The binding site on this nuclear transport factor 2 family protein from Gammaproteobacteria poses a mixed chemical problem. Methionines and aromatic rings offer greasy surface to cover, while a neighboring loop carries acidic and polar groups that are costly to strip of water. A 63-residue helical minibinder has to accommodate both. None of these binders was made or assayed: all structures and binding effects are predictions.

Target sequence: MADDIYQIQKLLYLYCEHLDRGDFEGMARLFANACLVTPGDNPDVLDDPAAIVAMYQAYTRIYPHTGTPGTKHTVSNPIIDISADGLSAVCRSYIVVFQGIEDFPLQPVVAGRNLDRFEKVDGQWRYSEREIVSEHFGNLSRHMLQPFGPDSIERGN

Starting binder: GKKLTKAERPSRFFFNMILRKLSSSKLRELAAWIIKNDPSSKRGKIMIRAIEKILKDRERKKQ

Folding the sequences together gives this model.
């Protein structure tokens, strides 16, 4: 139980660490047997690691002098429920993305929730699904490669 | 017509992920902005598809 809890938590932290290093391939490997989904009963689905990498590469600005996006993805409030047979689990957590770069003081740029599903195979926990729920946006102008609409929409007013 | 190409899936996923928080009113405002300012781009068309999907899903859930 306690070892299972930490193994699951570690998967949450590895996602954050990979993204903050600009290692989208490493991040996508966490989902090799999984999919990313949007909320609702008719989700969009990315179930191919190459498609997952393509999404992050297309929309995440990487700064050449560091090779990173200048972010810290942080996970908080994980609530983990392990099934009675010990072979599946769900987790609800918050995620906040902070960014700090030259001329852009440290600030939160995204906050939301992840609803995650896991399976234990050969003694090892792995993702089976991640539902990404982005809820609050700060100033995304330095994190995204290009604007997607007028300032009022992009700033979340 | 309804099936996304492999190349389109990452972009629609991204836009569904970040636009879903917006109200239906804001989503319609954004769609109108795209139609007025960027009507022919592939990106703009995918954004409109994502907006339409979100709005359609919201309408289906109403009683």
């Amino acid at each position: 139980m306690a070892d299972d809890i930490y193994q699951i938590q570690k998967l949450l932290y590895l996602y954050c660490e990979h993204l903050d290093r600009g290692d989208f391939e490493g991040m996508a490997r966490l989902f090799a047997n999984a999919c990313l989904v949007t909320p609702g009963d008719n989700p969009d689905v990315l179930d191919d690691p190459a498609a997952i990498v393509a999404m992050y590469q297309a929309y995440t600005r990487i700064y050449p002098h560091t090779g990173t996006p200048g972010t810290k993805h942080t996970v908080s409030n994980p609530i983990i429920d392990i099934s009675a047979d010990g072979l599946s689990a769900v987790c609800r957590s918050y995620i906040v993305v902070f960014q700090g770069i030259e001329d852009f003081p440290l600030q939160p740029v995204v906050a939301g929730r992840n609803l995650d599903r896991f399976e234990k195979v050969d003694g090892q926990w792995r993702y089976s699904e991640r539902e990404i729920v982005s809820e609050h946006f700060g100033n995304l102008s330095r994190h995204m490669l290009q604007p997607f609409g007028p300032d009022s929409i992009e700033r979340g007013n | 017509g309804k099936k996304l190409t492999k190349a389109e899936r990452p972009s629609r996923f991204f836009f569904n992920m970040i636009l879903r928080k917006l109200s239906s009113s804001k989503l319609r405002e954004l769609a109108a902005w795209i139609i007025k300012n960027d009507p022919s781009s592939k990106r703009g068309k995918i954004m409109i598809r994502a907006i339409e999907k979100i709005l359609k899903d919201r309408e289906r859930k109403k009683q």

Each step mutates the best design so far and is compared with it.

## Step 1: Met17 and Asp38

With M17A and D38A, predicted affinity falls sharply, and no reliable binding pose emerges. Binder Met17, in the first helix, lay against target Ile132, whereas binder Asp38 had no stable contact. Lost hydrophobic bulk is a plausible cause, though the Asp38 mutation could have disturbed the binder's own loop.

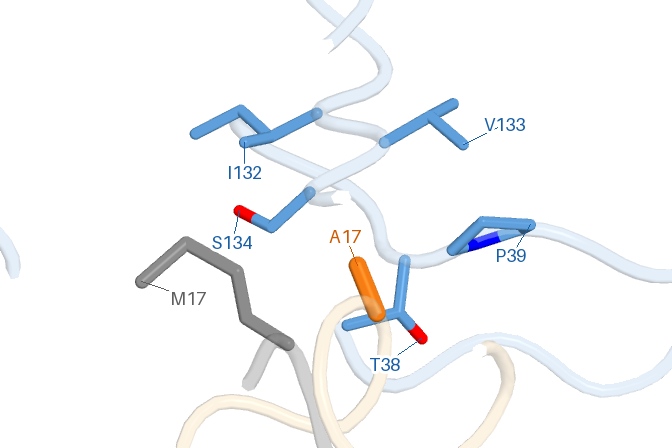
M17A overlaid on the earlier pose near target Pro39 and Ile132, with the old side chain gray, the new one orange and target residues blue. These views use one predicted model apiece and draw its polar contacts as dashes; the description keeps to bonds found in a majority of the models.

## Step 2: Ser11 and Arg20

S11M and R20S together are predicted to be helpful, and both are carried forward. Binder Met11 only grazes target Tyr59, giving up serine's hydrogen bond, while binder Ser20 meets target Pro39 as arginine did. These contacts do not readily explain the gain.

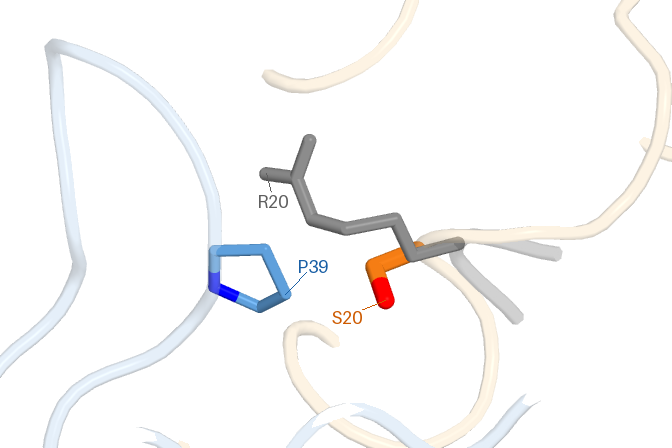
R20S beside target Pro39.

## Step 3: Phe14, Ile18 and Leu30

Predicted affinity drops steeply with F14V, I18L and L30M. Binder Val14 still touches target Met55 and Tyr59 but cannot reach Met144 as phenylalanine did. Binder Leu18 retains isoleucine's partners, and Met30 adds target Phe148, so the missing ring is the likeliest cause.

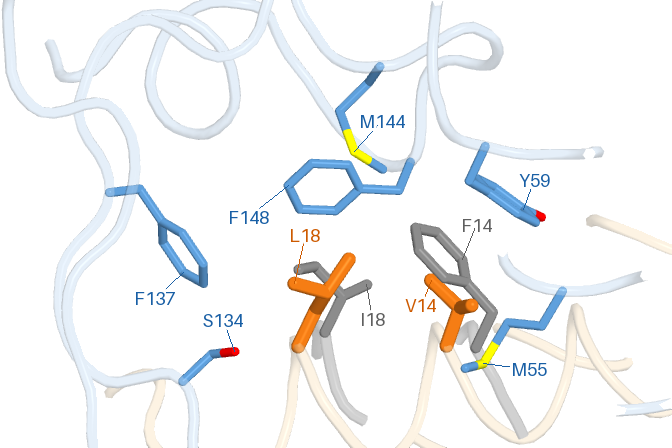
F14V and I18L among target Met55, Tyr59, Phe137, Met144 and Phe148.

## Step 4: Phe14 and Lys53

F14W with K53Y is predicted to be very harmful. Binder Trp14 keeps phenylalanine's partners, and Tyr53, in the third helix, preserves lysine's hydrogen bond to the target Asn42 backbone. Binder Arg60 loses its salt bridge to target Asp41, but the size of the loss remains unexplained.

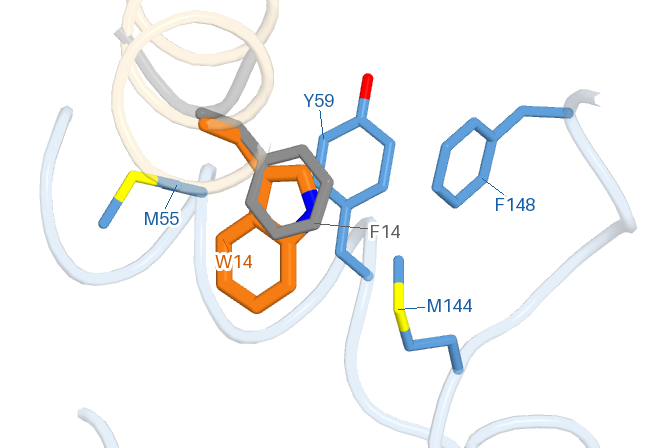
F14W with target Met55, Tyr59 and Met144.

## Step 5: Lys6, Lys53 and Arg60

Combining K6R, K53E and R60E lowers predicted affinity greatly. Binder Arg6 gains a salt bridge to target Asp48, but the new glutamates abandon target Asn42 and Asp41. Negative charges facing an acidic loop are probably repelled.

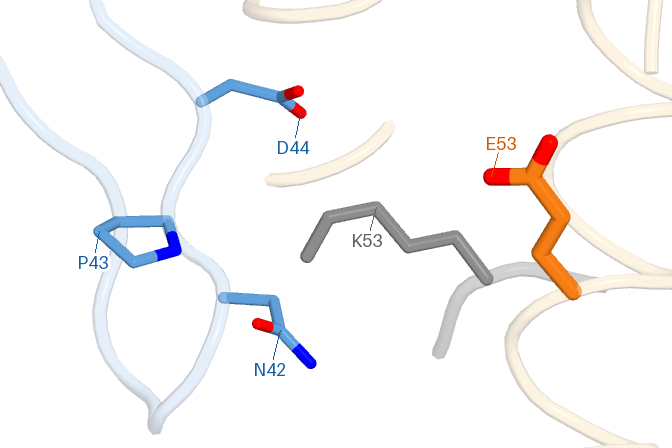
K53E near target Asn42 and Asp44.

## Step 6: Met11, Lys53 and Lys61

A large fall in predicted affinity follows M11L, K53L and K61R. Binder Leu11 and Arg61 settle more closely against target Tyr59 and Asp41, respectively. However, binder Leu53 has no side-chain donor for the target Asn42 backbone, and Arg60's salt bridge disappears. Those polar losses may outweigh the added packing.

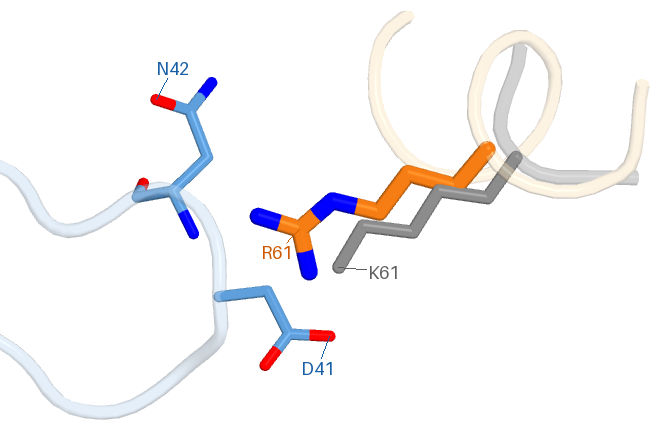
K61R near target Asp41 and Asn42, with the old binder overlaid on the new pose.

## Step 7: Arg12 and Trp33

The pair R12K and W33S is predicted to be strongly harmful. Binder Lys12 keeps the salt bridge to target Asp44 but not arginine's packing. In the second helix, Ser33 leaves the target's Gly149 and Pro150, which tryptophan covered. Either loss of surface could matter.

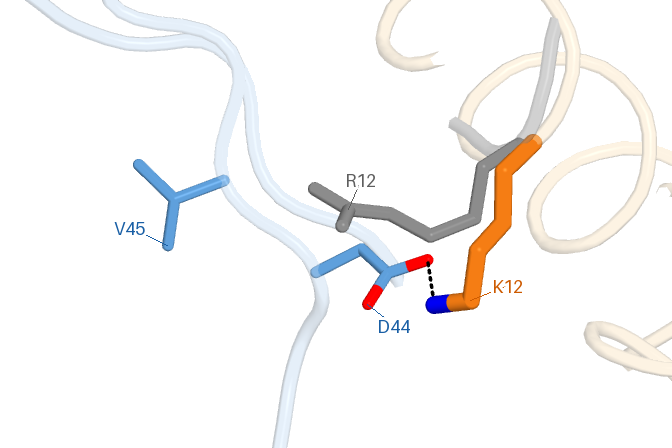
R12K beside target Asp44 and Val45.

## Step 8: Pro10, Leu19 and Leu22

Predicted affinity rises with P10I, L19W and L22F, and all three join the best design so far. Binder Ile10 takes over proline's place against target Ala51 and Met55. Where the leucines made little or no contact, binder Trp19 now meets target Phe148 and binder Phe22 meets target Phe137. Pairing aromatic rings plausibly buries more nonpolar surface, although no mutation is tested alone.

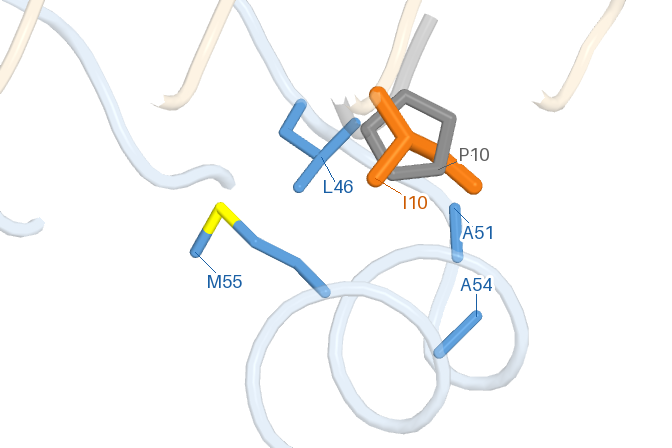
P10I against target Ala51 and Met55.

## Step 9: Asn16 and Ser41

N16H and S41T are predicted to be harmless, but bring no clear gain and are not kept. Binder His16 retains asparagine's hydrogen bond to target Asp44 and adds one to Thr38, while binder residue 41 stays off the interface. Hydrogen bonds lost by binder Phe13 and Asp57 may offset the additions.

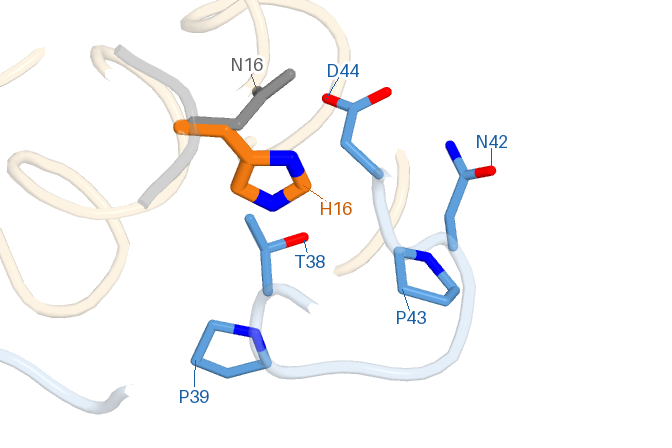
N16H among target Thr38, Pro43 and Asp44.

## Step 10: Phe15, Lys26 and Lys53

F15H, K26R and K53T send predicted affinity far down. Binder residue 15 trades target Phe148 for Tyr59, and the short Thr53 loses target Asn42. Binder Arg26, replacing a disengaged lysine, forms a salt bridge with target Asp151 but also approaches the positive Arg155, which may cancel the benefit.

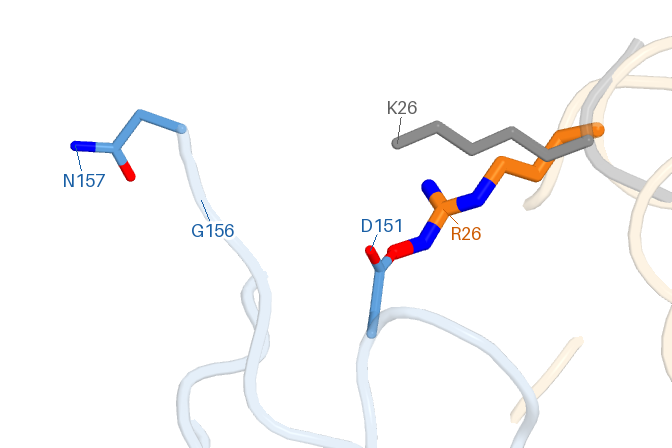
K26R near target Asp151.

## Step 11: Phe13 and Glu29

With F13I and E29F, the predicted harm is large. Binder Phe13 nestled among target Leu36, Val37, Thr38, Asp44, Val45, Leu46 and Met55. Isoleucine reaches only Asp44 and Leu46 and loses the backbone hydrogen bond to Asp44, suggesting an underfilled pocket. Binder Phe29 merely brushes target Pro150.

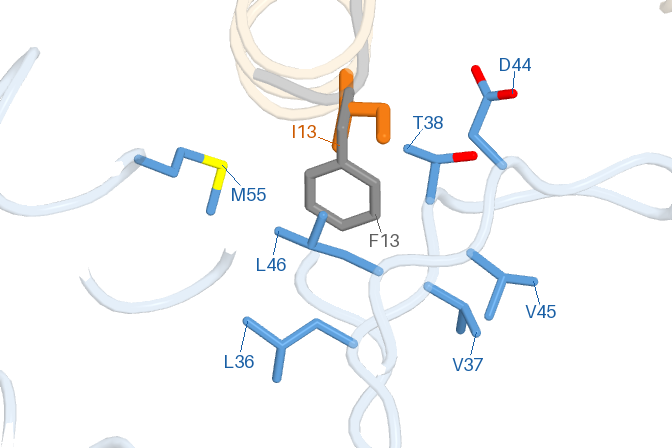
F13I among target Leu36, Asp44, Leu46 and Met55.

## Step 12: Met17, Asp57 and Arg60

Predicted affinity falls heavily after M17A, D57A and R60K. Binder Ala17 falls short of target Ile132, Ala57 cannot make aspartate's hydrogen bond to target Asn42, and Lys60 loses an already faint contact. The echo of step 1 strengthens the case for Met17 without isolating it.

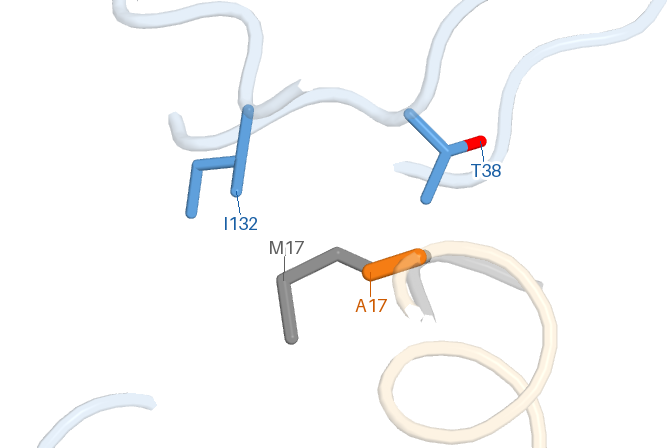
M17A near target Thr38 and Ile132.

## Step 13: Phe13 and Phe14

F13K plus F14W is predicted to be severely harmful, leaving no trustworthy pose. Lysine would put a charge into binder Phe13's largely nonpolar pocket, and tryptophan may fit poorly where binder Phe14 met target Met55, Tyr59 and Met144.

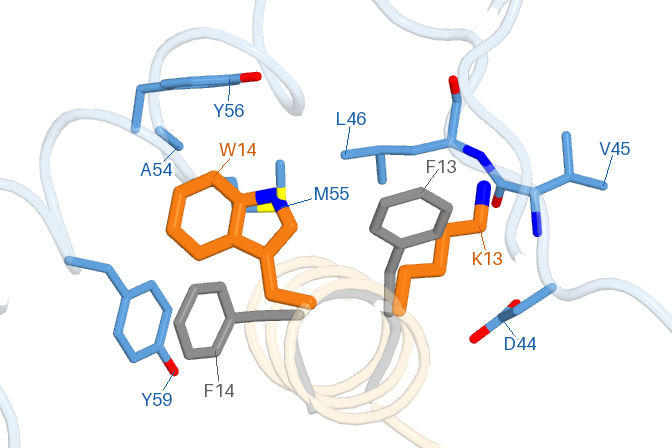
F13K and F14W overlaid on the earlier pose near target Leu46, Met55 and Tyr59.

## Step 14: Asn16 and Arg43

Predicted affinity holds about level with N16H and R43A, so neither is adopted. Binder His16 again bonds to target Thr38 and Asp44. Binder Ala43 exchanges arginine's hydrogen bond to the target Pro147 backbone for contact with Phe148, suggesting that this bond is dispensable.

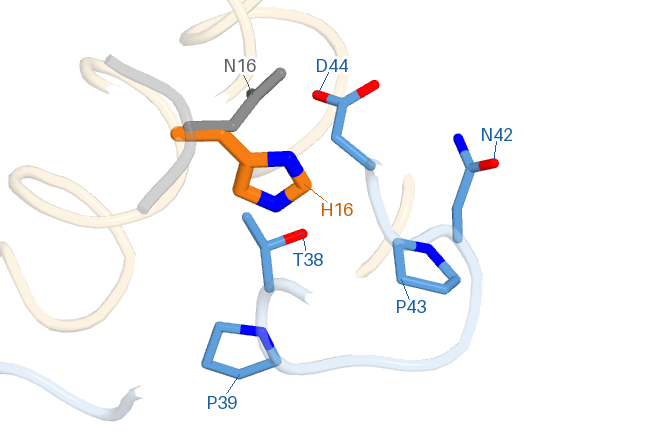
N16H with target Thr38, Pro43 and Asp44.

## Step 15: Lys26, Trp33 and Asp57

K26Q, W33D and D57A lower predicted affinity, though less drastically than the earlier losses. Binder Asp33 gives up tryptophan's contact with target Pro150 and sits near Asp151, a likely repulsion. Binder Ala57 lets go of target Asn42, and Gln26 only skims the surface.

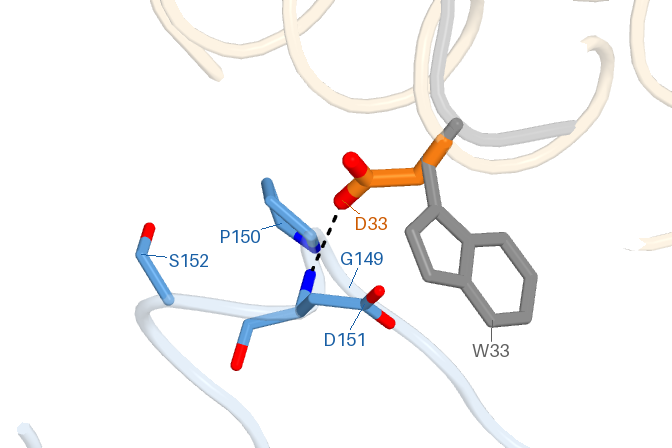
W33D near target Pro150 and Asp151.

## Step 16: Phe13, Phe15 and Glu29

Under F13P, F15M and E29R, predicted affinity plunges and no dependable pose is found. Proline removes binder Phe13's ring and backbone NH and may distort the helix. Binder Phe15's ring, which touched target Phe148, also goes, while Glu29 had no lasting contact to lose.

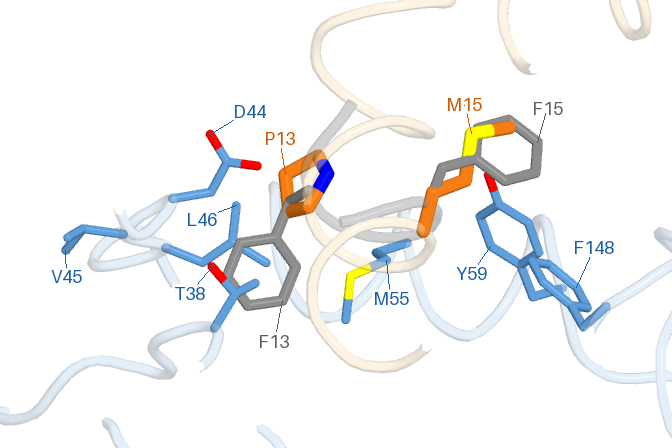
F13P and F15M near target Asp44, Leu46, Met55 and Phe148.

## What this target wants

The best design comes from step 8 and carries P10I, S11M, L19W, R20S and L22F. Its predicted affinity is far above the starting binder's, and its interface is modelled with confidence.

Final binder: GKKLTKAERIMRFFFNMIWSKFSSSKLRELAAWIIKNDPSSKRGKIMIRAIEKILKDRERKKQ

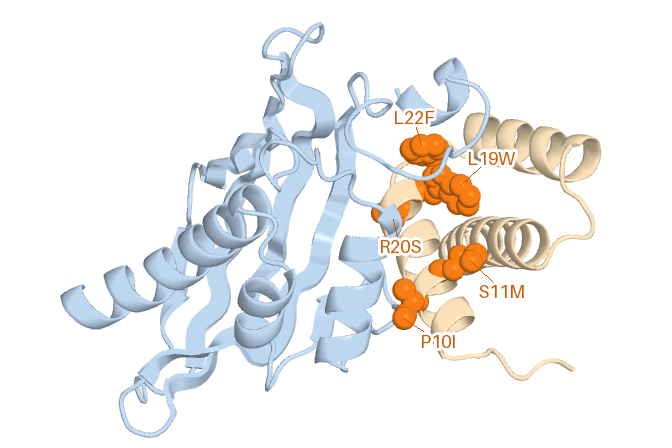
The final complex, with the target pale blue, the binder pale orange and side chains that differ from the start as orange spheres.

Because mutations came in groups, the lessons for single positions are inferences. The predictions favor a hydrophobic first helix: binder Phe13 in the pocket by target Leu46, Phe14 spanning target Met55, Tyr59 and Met144, and Met17 reaching target Ile132. They also favor aromatic binder residues at 15, 19 and 22 against target Phe148 and Phe137, and Trp33 over target Pro150.

Along the acidic loop, the preferred binder residues are polar: Arg12 pairing with target Asp44, asparagine or histidine at 16, and Lys53 and Asp57 bonding to target Asn42. The predictions argue against replacing Phe13, Phe14 or Lys53, trimming Met17 or Trp33, and introducing acids beside the target's aspartates.